Biochemist: The target is mouse Lithostathine-2: QVAEEDFPLAEKDLPSAKINCPEGANAYGSYCYYLIEDRLTWGEADLFCQNMNAGHLVSILSQAESNFVASLVKESGTTASNVWTGLHDPKSNRRWHWSSGSLFLFKSWATGAPSTANRGYCVSLTSNTAYKKWKDENCEAQYSFVCKFRA

The starting minibinder is: MSLREFLSGYSDKVKVEMKTGEPFFIVKLDEDRELSAYEYNGTVFVAINNSKKNKLKPLVIKSEEMEEGLRKFIEEN

Structural biologist: All structures and binding outcomes here are computed predictions, not measurements.

Biochemist: What does N49→M do? That asparagine, on binder strand 4, has no steady contact with the target.

Structural biologist: It gives a slight predicted gain, and this design becomes the parent. Methionine rests against the target's P22, probably because a longer, nonpolar side chain can reach the proline ring.

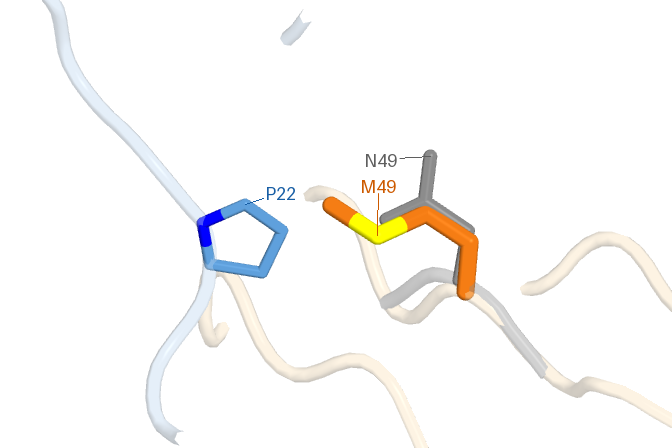
N49→M beside target P22, with the old side chain gray, the new one orange and the target blue. Dashes in these pictures mark polar contacts in a single prediction; the description keeps to bonds found in a majority of the models.

Biochemist: And F24→Y, on strand 2? The phenylalanine lies against the target's helical residues L47, Q50 and N51.

Structural biologist: Predicted binding is about the same, so F24 stays. Tyrosine touches N51 and hydrogen-bonds to its backbone, but leaves L47 and Q50, which may cancel the benefit.

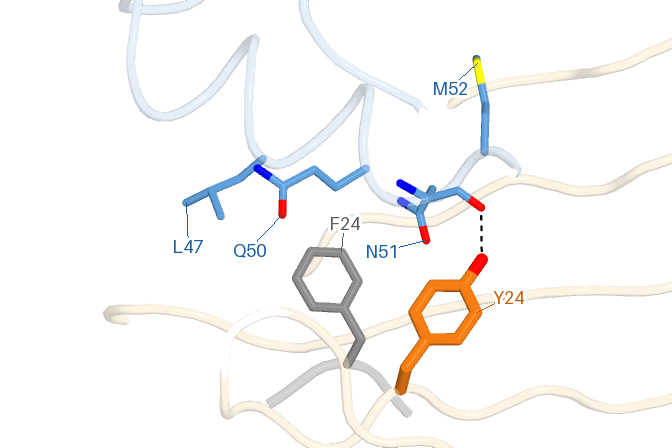
F24→Y with target L47, Q50, N51 and M52.

Biochemist: What about I26→V with P58→L? On strand 2, I26 has no lasting target contact, while P58 on strand 5 touches target Y34, I36 and F48.

Structural biologist: The pair is expected to make little difference and is not kept. The variant's placement on the target is too uncertain for contacts to explain why.

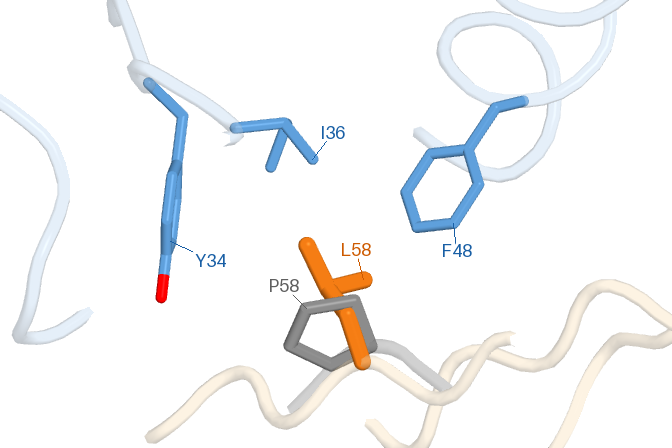
P58→L with target Y34, I36 and F48.

Biochemist: On strand 4, binder A47 only grazes target N51. How does A47→Q fare?

Structural biologist: It is predicted to bind much like the parent, which stands. Glutamine meets target N51 and M52 and bonds to the N51 backbone. Binder Y38 loses contact with target F48 and N51, however, suggesting an even trade.

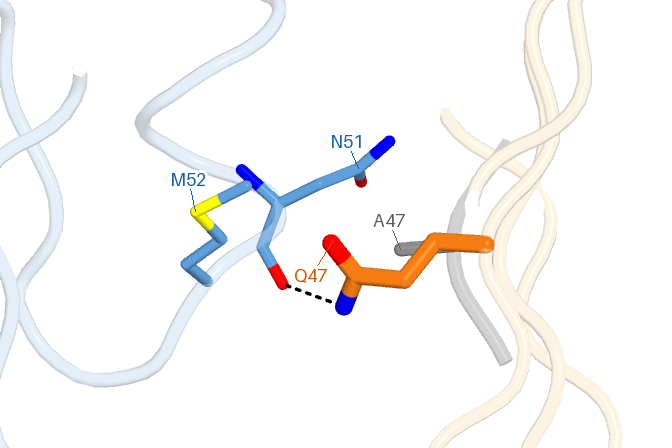
A47→Q with target N51 and M52.

Biochemist: And K55→Y, where the strand 5 lysine leans on target E23?

Structural biologist: There is no appreciable predicted change, so lysine remains. Tyrosine only brushes target P22 and E23, and apparently finds nowhere to bury its ring.

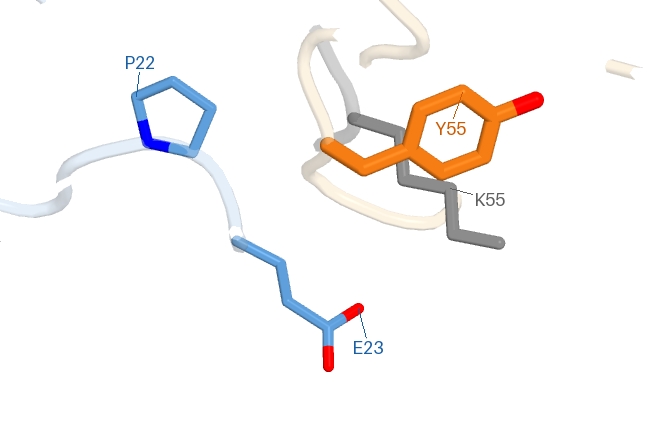
K55→Y with target P22 and E23.

Biochemist: This step pairs F45→N with L56→Y. F45, on strand 4, covers target L40, E44 and F48. L56, on strand 5, sits among target P22, Y34, M52 and F149.

Structural biologist: The prediction stays level, and neither is carried forward. N45 keeps only F48 of those partners, while its backbone bonds to target N51. Y56 loses F149 but bonds to the backbone of target N51 and M52. New hydrogen bonds may offset lost packing, though the two substitutions cannot be judged separately.

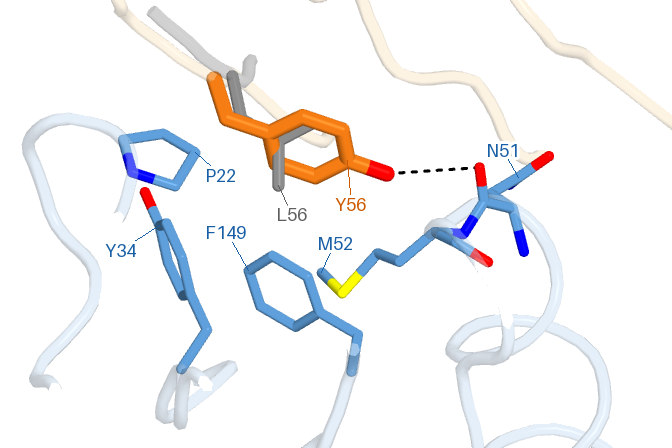
L56→Y with target P22, Y34, N51, M52 and F149.

Biochemist: What of N54→W on strand 5? The asparagine hydrogen-bonds to target N20 and the backbone of C21 and E23.

Structural biologist: Expected binding hardly moves, so N54 stays. Tryptophan keeps the backbone bonds, swaps N20 for target S16, and lies against S16, C21 and P22. Losses elsewhere, including binder L56 against target F149, may balance that added surface.

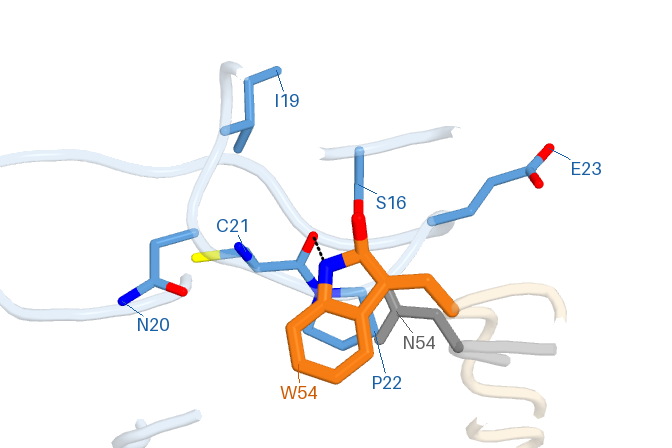
N54→W with target S16, N20, C21, P22 and E23.

Biochemist: Back at binder F45, over target L40, E44 and F48, what does F45→H do?

Structural biologist: It is predicted to be roughly neutral, leaving the parent in place. Histidine still touches L40 and F48, so a smaller, more polar ring seems able to do much of the job.

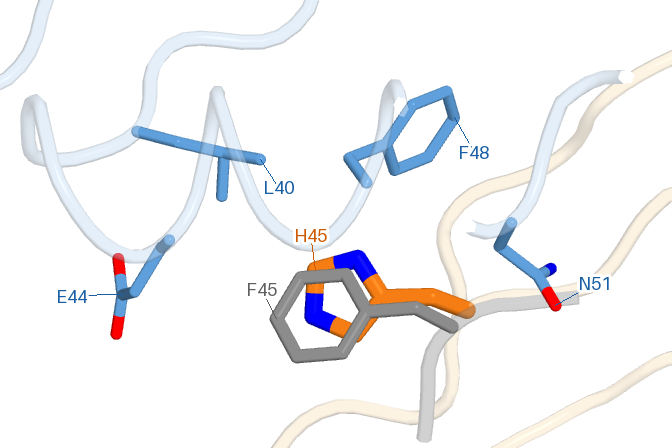
F45→H with target L40, E44, F48 and N51.

Biochemist: How about T43→K with L59→K? T43 on strand 4 has no regular target partner, and L59 on strand 5 just skims target F48.

Structural biologist: This design is predicted to bind more tightly and becomes the parent, with both lysines. K43 lies along target L40 and forms a salt bridge with E44, which also gains a hydrogen bond from binder N41. K59 makes no steady contact. Charge pairing is a plausible reason, but neither substitution appears alone.

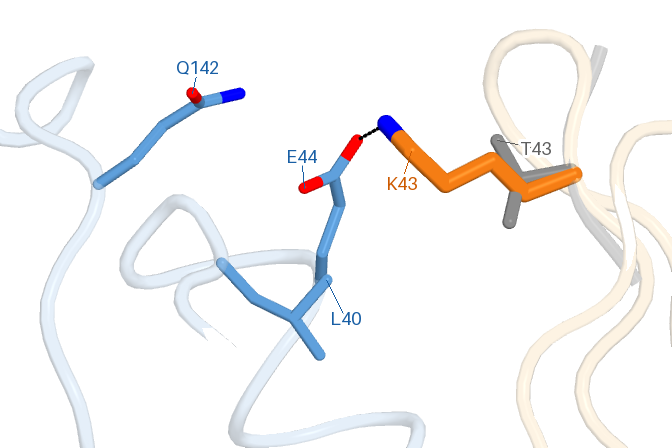
T43→K with target L40, E44 and Q142.

Biochemist: And F24→W with P58→L? In this parent, F24 touches target L47, Q50 and N51, and P58 touches target F48.

Structural biologist: Together they leave predicted binding essentially unchanged, and neither is adopted. W24 holds Q50 and N51 but loses L47, while L58 reaches target M52 as well as F48. The extra bulk seems merely to redistribute contacts.

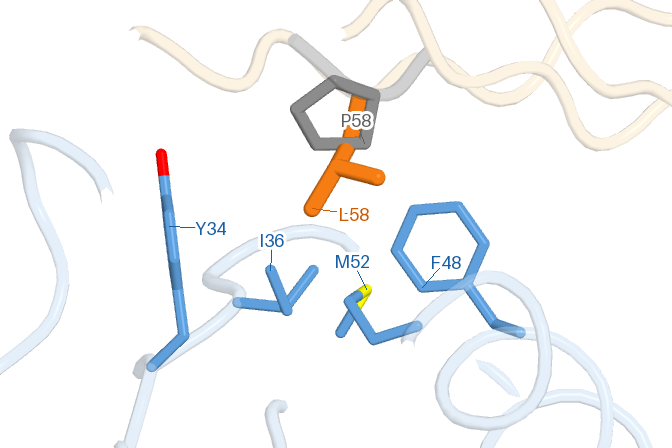
P58→L with target Y34, I36, F48 and M52.

Biochemist: In the binder's loops, T20 hydrogen-bonds to target Q50, and N41 to target E44. What happens with T20→I and N41→T?

Structural biologist: They are expected neither to help nor to hurt overall, so the parent stands. I20 exchanges the Q50 bond for contact with target L47, perhaps a fair swap. T41 nestles against E44 and preserves a hydrogen bond to it.

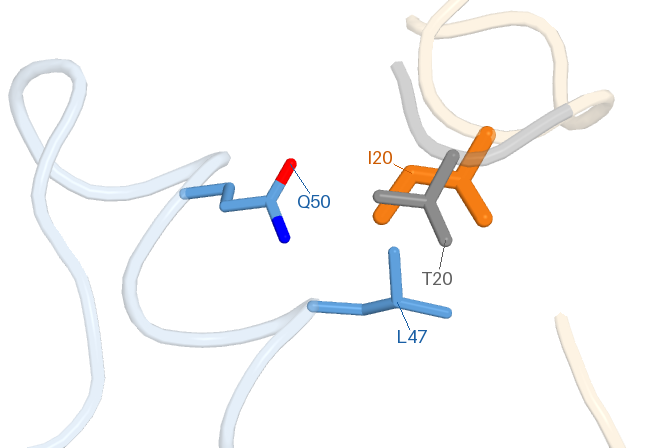
T20→I with target L47 and Q50.

Biochemist: What about T20→S alone, replacing that same threonine bonded to target Q50?

Structural biologist: That brings a predicted gain, and the serine joins the parent. It also bonds to Q50, so the contacts don't explain the difference. Possibly the loop settles more easily without threonine's methyl group.

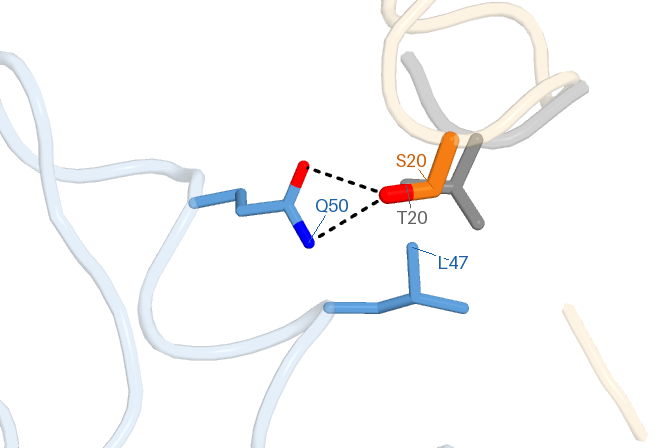
T20→S with target L47 and Q50.

Biochemist: Now take F24→W with Y40→R. F24 rests on target L47, Q50 and N51, and Y40, on strand 3, on target E44.

Structural biologist: The variant is predicted to bind far more weakly and is dropped. W24 keeps the same partners, but R40 lies against L47 instead of pairing with E44. Binder N41 loses its bond to E44, and binder F45 its backbone bond to N51. Since W24 is tolerated in the earlier pair, suspicion falls on arginine disturbing the arrangement around E44, though this step doesn't isolate it.

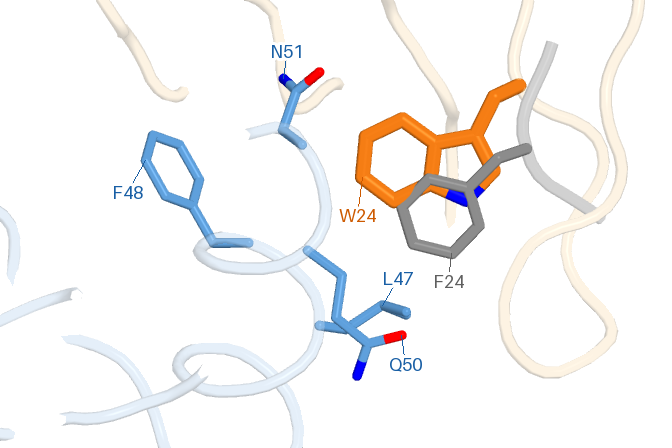
F24→W with target L47, F48, Q50 and N51.

Biochemist: And P58→V? Here the proline touches target Y34, F48 and M52.

Structural biologist: The prediction is a probable loss, so proline stays. Valine retains only F48, and binder L56 loses target F149. Leucine is tolerated here in paired substitutions, so proline may not be essential. Valine's short, branched shape may simply fit less well.

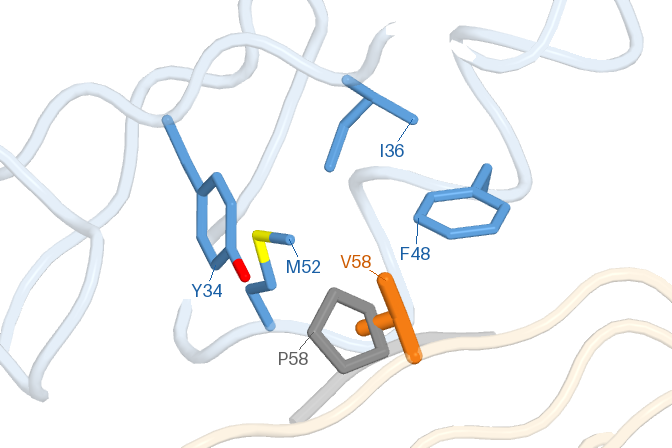
P58→V with target Y34, I36, F48 and M52.

Biochemist: Which design is best overall?

Structural biologist: The one carrying T20→S, T43→K, N49→M and L59→K. It is predicted to bind far more tightly than the start, with moderate confidence in the modelled interface.

Its sequence is: MSLREFLSGYSDKVKVEMKSGEPFFIVKLDEDRELSAYEYNGKVFVAIMNSKKNKLKPKVIKSEEMEEGLRKFIEEN

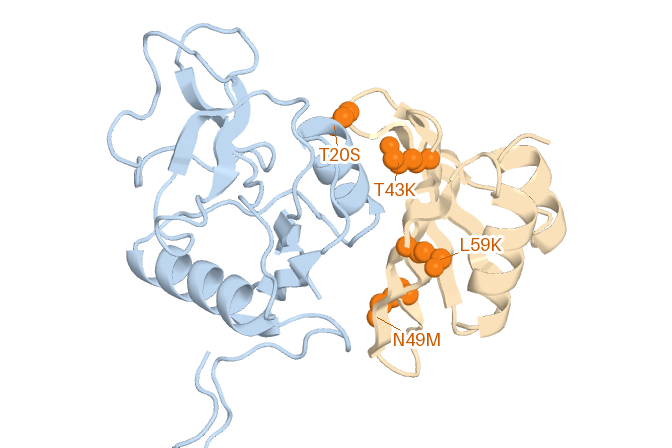
The final complex, with the target pale blue, the binder pale orange and side chains that differ from the start as orange spheres.

Biochemist: So what does this target want from a binder?

Structural biologist: The predictions favor nonpolar packing supported by well-placed polar groups. Binder rings F24, Y38, Y40 and F45 cover the target's helical stretch from E44 to N51. Binder L56, P58 and V60 cover the hydrophobic patch of target Y34, F48, M52 and F149, and methionine at binder position 49 adds a little by reaching target P22.

Among polar contacts, they favor a small hydroxyl side chain at binder position 20 for target Q50. Target E44 appears to suit a hydrogen-bonding residue at binder position 41 and lysine at 43, although that lysine's predicted gain comes jointly with K59.

They argue against combining W24 with R40 in the binder, and probably against valine at 58. Larger side chains at binder positions 47, 54 and 55 offer no predicted advantage, perhaps because the contacts they add come at the expense of others.